# Reshaping a minibinder against a DUF1330 protein

The target is a DUF1330 domain-containing protein from Bacteroidota, possibly just one domain of it: MQLIQIFLPLIEKETKDFARNLYTEIRKELMENFGGITTYTRSPATGLWKEESDKTVKDKIIIYEVMAEDLNRDWWKQYKQNLEEQFQQDEIIIRTWKIDVL

The starting design is a minibinder of 78 residues: QALDASARYSLSLDPTDERTGEEIGVDIYFRGEPSTRRGRRLARAHVYRAIRELRRYGGAREAVRELREFLRRVLRDR

The two are predicted to dock like this:
Amino acid sequence: MQLIQIFLPLIEKETKDFARNLYTEIRKELMENFGGITTYTRSPATGLWKEESDKTVKDKIIIYEVMAEDLNRDWWKQYKQNLEEQFQQDEIIIRTWKIDVL
Amino acid sequence: QALDASARYSLSLDPTDERTGEEIGVDIYFRGEPSTRRGRRLARAHVYRAIRELRRYGGAREAVRELREFLRRVLRDR
């Protein structure tokens, strides 16, 4: 089984309902194509840790993971390009590796 | 429109990394098929992966416990 990991940019400034809908449509499409999705978000510490930090540790990371029996490379190359256009990024990082499911 | 219109199971966990104070959101969604061997295998793969990731964080014991209970009670044949 292949694990596919997608690193998505955070859209915070000048965001409209469009940005929230974009993430929702990505999750919907991935779930429909792969049957399941896990999302990971890492947020900055709140409270005491945030107030004491003089360095920025506030970079939010969004990771979407799906799994497939087979890796369709042509589909992923096209989907990667679609994400790059939607996020207006030169590159969206997509990683994949084989996992064994017991 | 909710993401969950086609989902059968969802899990939402927000552990805090005790070393950094970061909040770590983990959400797992499945387009239902827990009644099939293939659907349950996929769901187990996602949950095992999430357990492995969460074990890297010192404050995630309760989240890992919840995922293990989900595996034991919901995804296993009786």

The site centres on the target strand running from G36 to S43. The binder's second strand pairs with it through backbone hydrogen bonds, reaching target M31 at one end. The binder's first helix lies across the adjoining sheet, over target Y40, E65 and M67.

Nothing here has been measured: all structures and effects on binding are computed predictions. Each candidate carries several replacements and is compared with the reference, the best design so far. Target residues are always labelled as such; all others belong to the binder.

## The paired strand and the helix beside it

Candidate 1 combines G25P, R31Y and R49H. G25 pairs with target T41, R31 contacts target M31, E32 and G35, and R49 forms a salt bridge with target E65. Predicted affinity is essentially unchanged. P25 and Y31 keep their backbone bonds, and H49 hydrogen-bonds to target E65, which may compensate for the missing salt bridge.

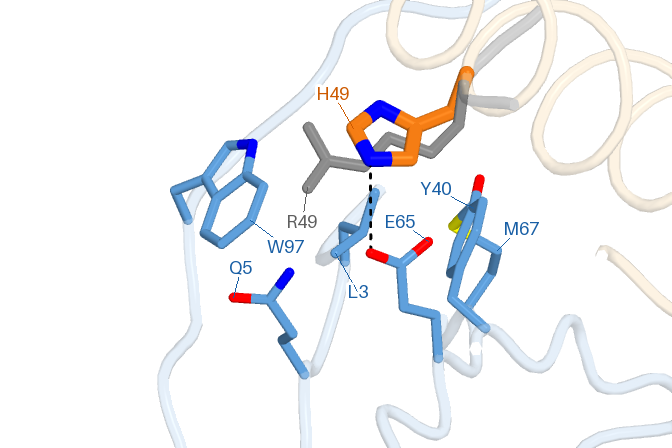
R49H is shown with target L3, E65 and M67, with the old side chain gray, the new one orange and target residues blue. Throughout, dashed lines are the polar contacts of just the one model drawn; the discussion ignores those that don't recur across predictions.

Candidate 2 carries R31A, L42V and A50P. R31 and L42 both rest against target G35, while A50 grazes target Y40. The set is predicted to be severely damaging, and no reliable complex emerges. Proline lacks the amide hydrogen that a helix needs, making A50P a plausible but unproven cause.

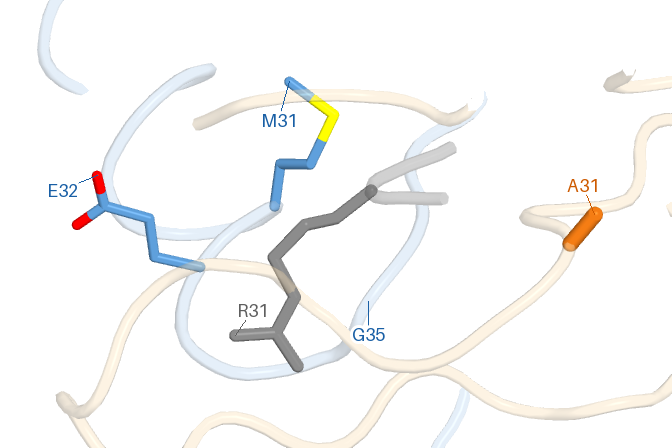
R31A is overlaid on the reference pose beside target M31, E32 and G35.

Candidate 3 places I24W and I28R in the paired strand, where I24 brushes target T41 and I28 lies against target T38. Predicted affinity is far lower, and the binder's placement becomes uncertain. Isoleucine favors strand geometry, so losing both may unsettle the pairing edge.

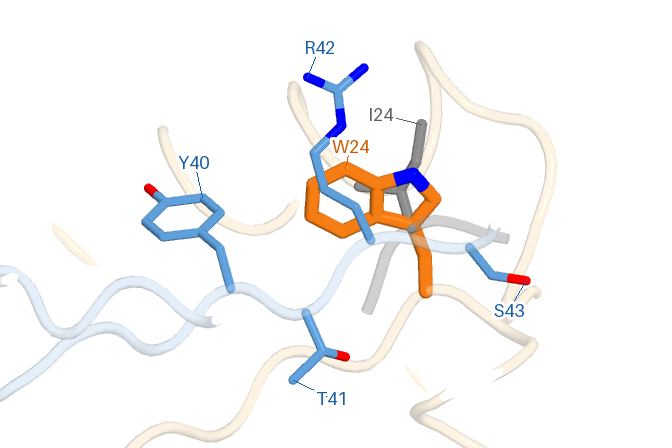
I24W is shown with target Y40, T41, R42 and S43.

Candidate 4 joins R31Q, in the loop by target M31 and E32, with E53A, on the helix over target Y40. The pair is predicted to be tolerated, without a gain. Q31 retains the backbone bond to target G35 and A53 still meets the tyrosine, suggesting that neither original charge is essential.

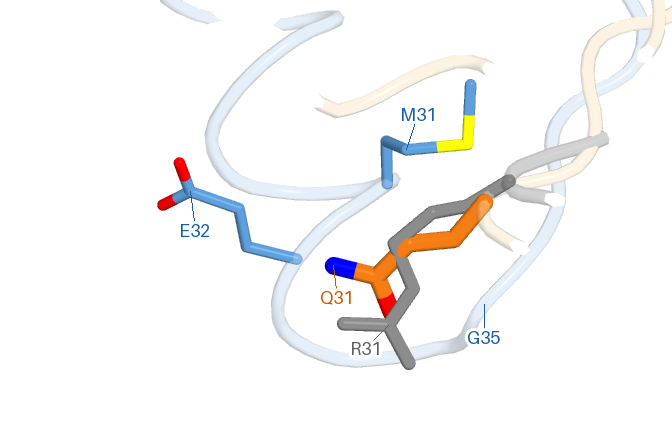
R31Q appears beside target M31, E32 and G35.

Candidate 5 alters the helix with R38M and R49G. R38 only skims target E69, whereas R49 lies along target L3 and M67 and pairs with target E65. Predicted affinity decreases. M38 now rests on target E69, but G49 offers only a backbone bond to target Y40. Glycine probably costs both side-chain contact and helix stability.

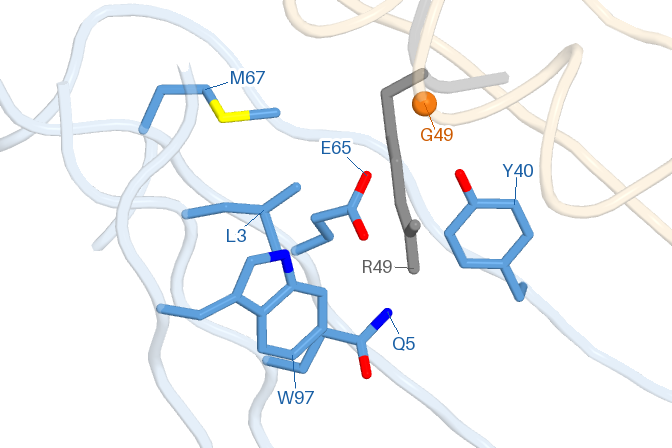
R49G is shown among target L3, Y40, E65 and M67.

Candidate 6 introduces V26Y and Y29F. V26 sits against target Y40, and Y29 against target M31 and I37. It underperforms badly in silico, with no dependable binding arrangement. Y29F removes only a hydroxyl, so crowding by the larger side chain at 26 seems the likelier cause.

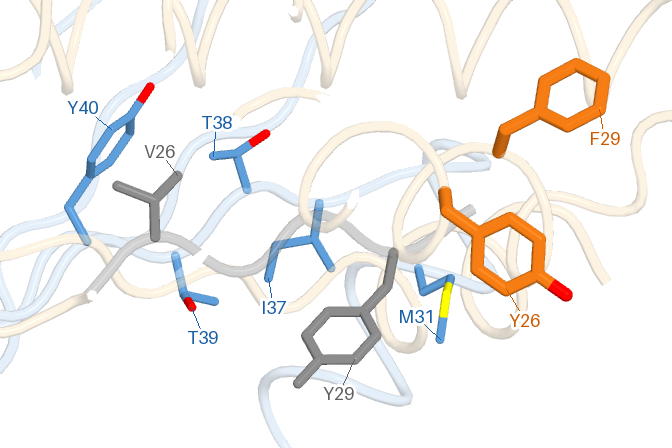
Y29F and V26Y are overlaid on the reference pose with target M31, I37 and Y40.

Candidate 7 makes Q1E, D27E and F30Y. Q1 has no stable partner, D27 pairs with the backbone of target T39, and F30 lightly touches target M31, G35 and G36. Predicted affinity is lower. Positions 27 and 30 keep their contacts and E1 grazes target K28, so the contacts leave the decline unexplained.

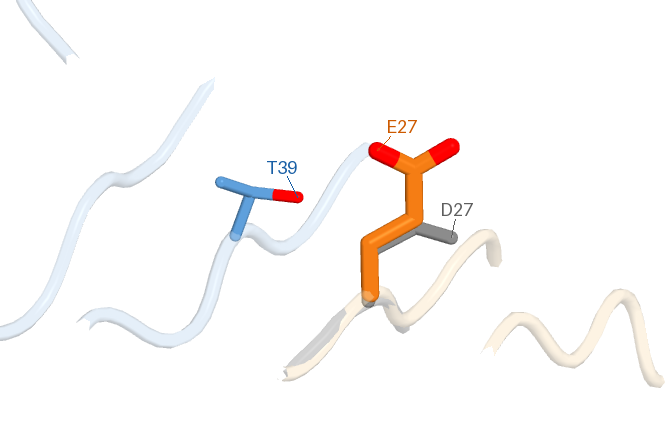
D27E is shown opposite target T39.

Candidate 8 combines L3S, G25L and H46S. L3 touches target M31, and G25 pairs with target T41. H46 nestles against target I37, V66 and M67 while hydrogen-bonding to target T38. The combination is predicted to be very harmful, and the complex is poorly defined. Serine is probably too short to fill the histidine's place, although the other replacements may contribute.

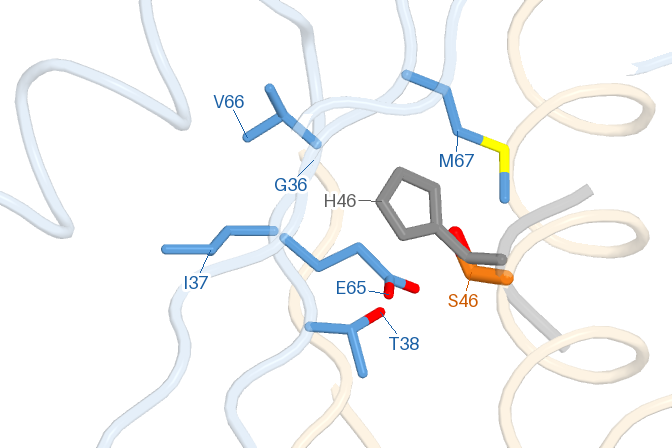
H46S is shown with target I37, T38, V66 and M67.

## The loops and the centre of the helix

Candidate 9, still built on the starting design, carries R19V and G32E at loop positions with no persistent target contact. Predicted affinity increases, and this becomes the reference. Neither new residue engages the target steadily, though L42 gains contact with target M67. Any benefit may be indirect, perhaps through loop shape or overall charge.

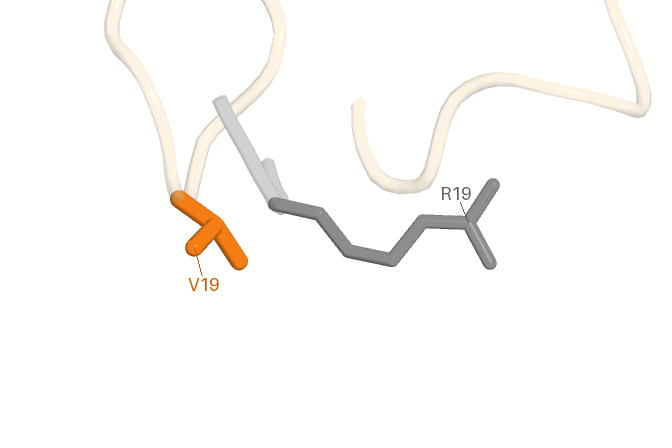
R19V is shown with no target residue near enough to draw.

Candidate 10 brings together A45V, H46F and R49V. All three original residues touch target M67, with H46 also bonding to target T38 and R49 to target E65. Predicted affinity decreases sharply, and no trustworthy pose remains. The new side chains cannot make those polar bonds, and valine is a poor helix former; either could matter.

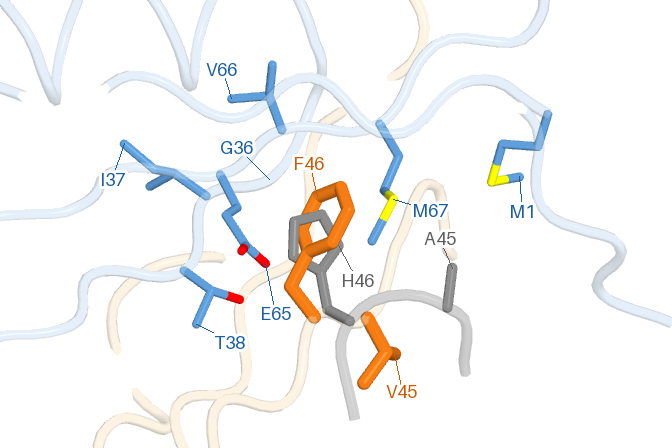
H46F and A45V are overlaid on the reference pose near target T38, V66 and M67.

Candidate 11 pairs I24T with D27E. In this reference, I24 leans on target R42 and D27 pairs with target T39. The candidate underperforms in silico. T24 makes only glancing contact, Y57 no longer rests on target R42, and E27 keeps its backbone bond. Reduced packing is a possible cause, although D27E has now accompanied two declines.

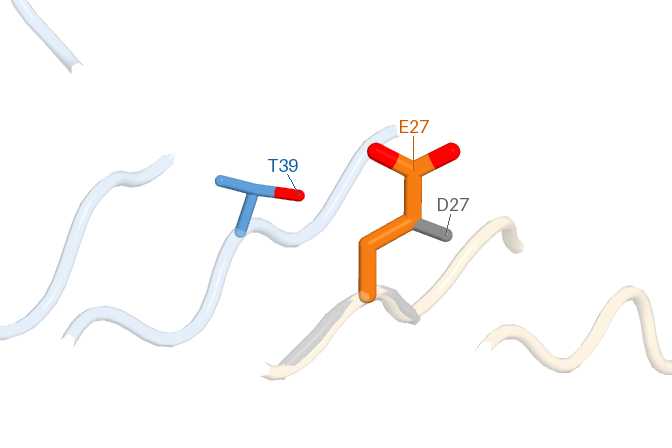
D27E appears alongside target T39.

Candidate 12 contains R31K, E53R and Y57H. R31 bonds to the backbone of target E32, E53 meets target Y40, and Y57 both touches and hydrogen-bonds to target R42. The set is predicted to be damaging. K31 gains a salt bridge to target E32 and R53 stays on the tyrosine, but H57 disengages. That loss, or added positive charge near target R42, may outweigh the new bridge.

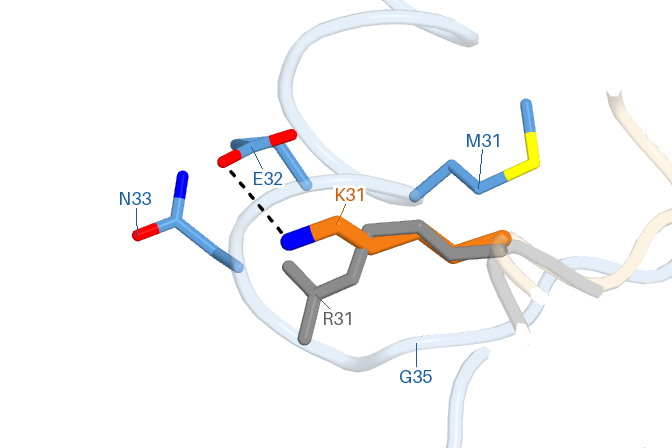
R31K is shown with target M31, E32, N33 and G35.

## Strand side chains and the helix face

Candidate 13 introduces G25T, Y29F and R61E. G25 pairs with target T41 and Y29 with target I37, while R61, in the second helix, has no lasting contact. It outperforms the reference in silico, and all three replacements are carried forward. F29 lies against target M31 and I37, I24 reaches target Y40, and D27 adds a hydrogen bond to target T39. Threonine may steady the strand, and phenylalanine plausibly suits the nonpolar patch, but their effects cannot be separated from that of R61E.

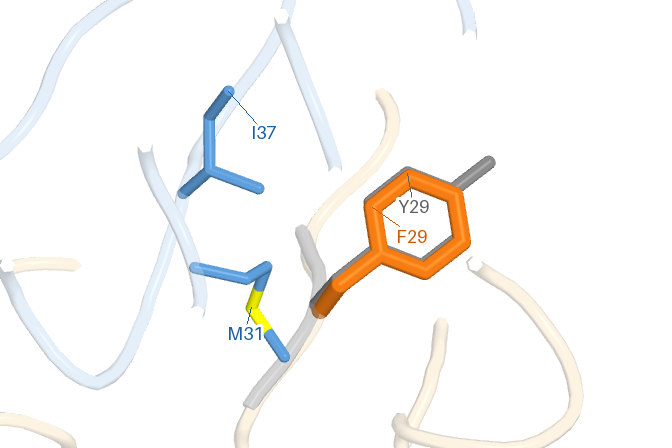
Y29F is shown beside target M31 and I37.

Candidate 14 shortens two side chains through F30V and L42A. F30 only brushes the target, while L42 rests on target G35 and M67. The pair is predicted to be harmless, and the reference stays. A42 makes little contact, but new interactions elsewhere, including R38 against target E69, may compensate.

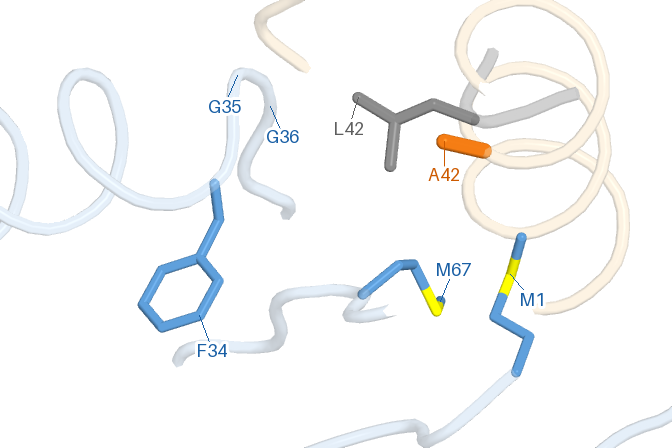
L42A is shown with target M1, G35 and M67.

Candidate 15 makes D27G and R41G. D27 hydrogen-bonds to target T39, and R41 touches target M1 and forms a salt bridge with target E69. Predicted affinity is much lower. G27 preserves the strand pairing, but G41 loses hold of the target, and I24, L42 and H46 each shed a contact. The missing bridge and added backbone flexibility are both likely contributors.

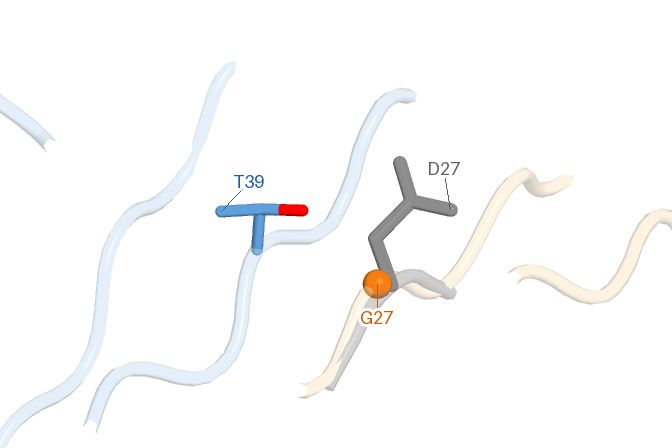
D27G is shown across from target T39.

Candidate 16 carries A45E, H46Y and E53R. A45 lies against target M67 and V101, H46 bonds to target T38, and E53 touches target Y40. These replacements are predicted to be highly damaging, leaving no convincing complex. A charge against nonpolar residues and a larger ring at 46 may prevent the helix from seating.

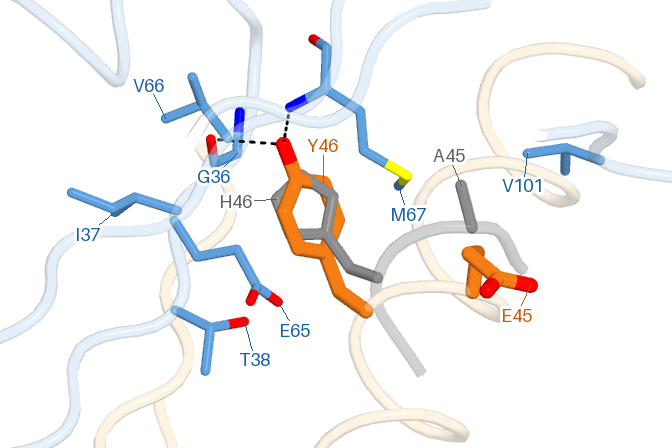
H46Y and A45E are shown with target I37, T38, M67 and V101.

## The rim of the interface

Candidate 17 changes two loops with L3M and E22W. L3 has no consistent contact in this reference, and E22 sits loosely beside target residues R42 to A45. Predicted affinity decreases. W22 settles on target R42, but I24, D27 and F29 each lose an interaction. The bulky ring may shift the strand, and it cannot complement the arginine's charge.

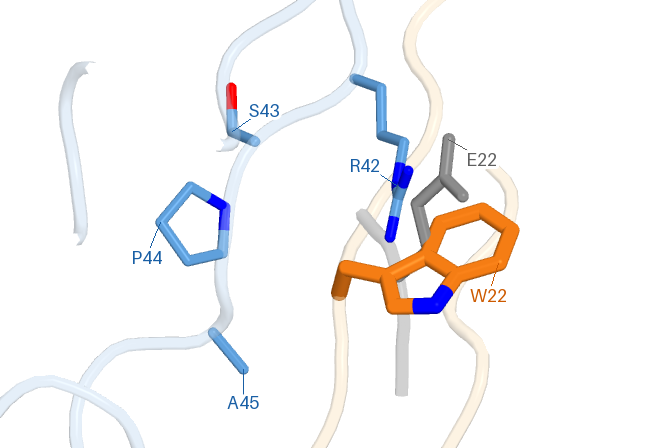
E22W is shown by target R42, S43, P44 and A45, with the old binder overlaid on the new pose.

Candidate 18 combines F30L and E53V. F30 skims target M31, G35 and G36, and E53 rests on target Y40. The pair is predicted to be advantageous and enters the reference. Both positions keep their partners, while R38 gains a bond to the backbone of target F34. Valine may suit the aromatic ring better than a charged residue and cover more of it than alanine, though F30L could also be responsible.

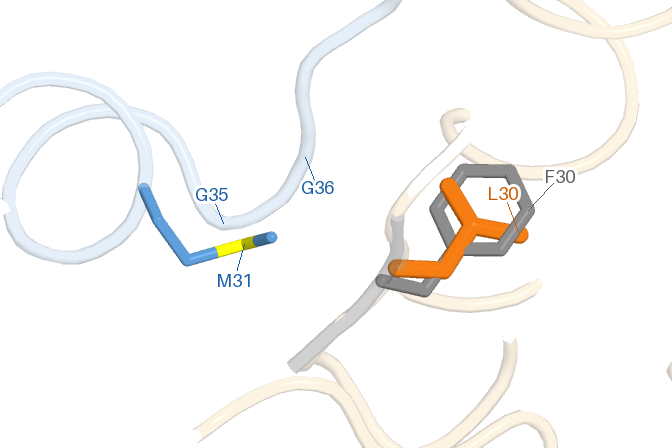
F30L is shown near target M31, G35 and G36.

Candidate 19 introduces Q1R and E32R. Q1 has no regular partner, but the binder's E32 now touches target G35 and shares a backbone bond with it. The candidate underperforms in silico. Neither arginine holds a contact, and the links from E22 to target R42 and from R38 to target F34 disappear. Charge reversal may rearrange the loop leading into the arginine-rich helix.

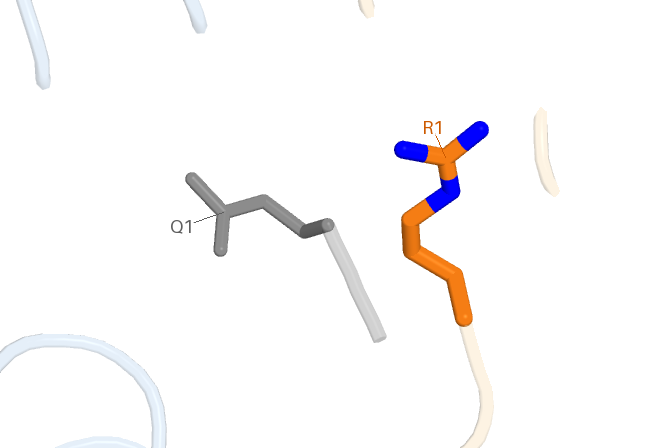
Q1R is shown with the old binder overlaid on the new pose and no target residue close enough to draw.

## The whole interface

The best design overall is candidate 18: QALDASARYSLSLDPTDEVTGEEITVDIFLREEPSTRRGRRLARAHVYRAIRVLRRYGGAEEAVRELREFLRRVLRDR

It carries R19V, G25T, Y29F, F30L, G32E, E53V and R61E. Its predicted affinity is far higher than that of the starting design, and its interface is modelled with confidence.

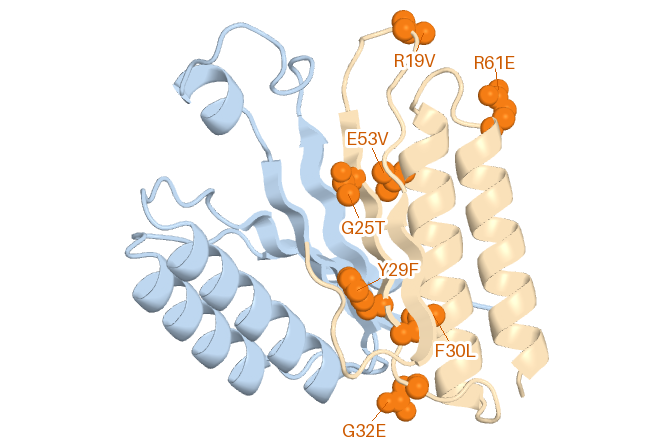
The final complex shows the target in pale blue and the binder in pale orange, with side chains that differ from the start as orange spheres.

The predictions favor a binder whose residues 23 to 31 pair with the target's exposed backbone. Branched nonpolar side chains at 24, 26 and 28 cover target Y40 and T38, and an aromatic ring at 29 meets target M31 and I37. Threonine fits at 25 and aspartate appears preferable at 27. Position 31 accepts glutamine or tyrosine with its backbone bond intact, and glutamate appears suitable in the flanking loops at 22 and 32.

On the helix, they favor a small residue at 45 over target M67, histidine at 46 for target T38, and arginine at 41 for target E69. Position 49 does best with a side chain that can bond to target E65, and a compact nonpolar residue suits 53 over target Y40.

The predictions argue against replacing H46, putting glycine or proline in the helix, adding bulk at 22, 24 or 26, and placing arginine at 28, 32 or 53. Because every replacement comes with others, each of these preferences remains an inference.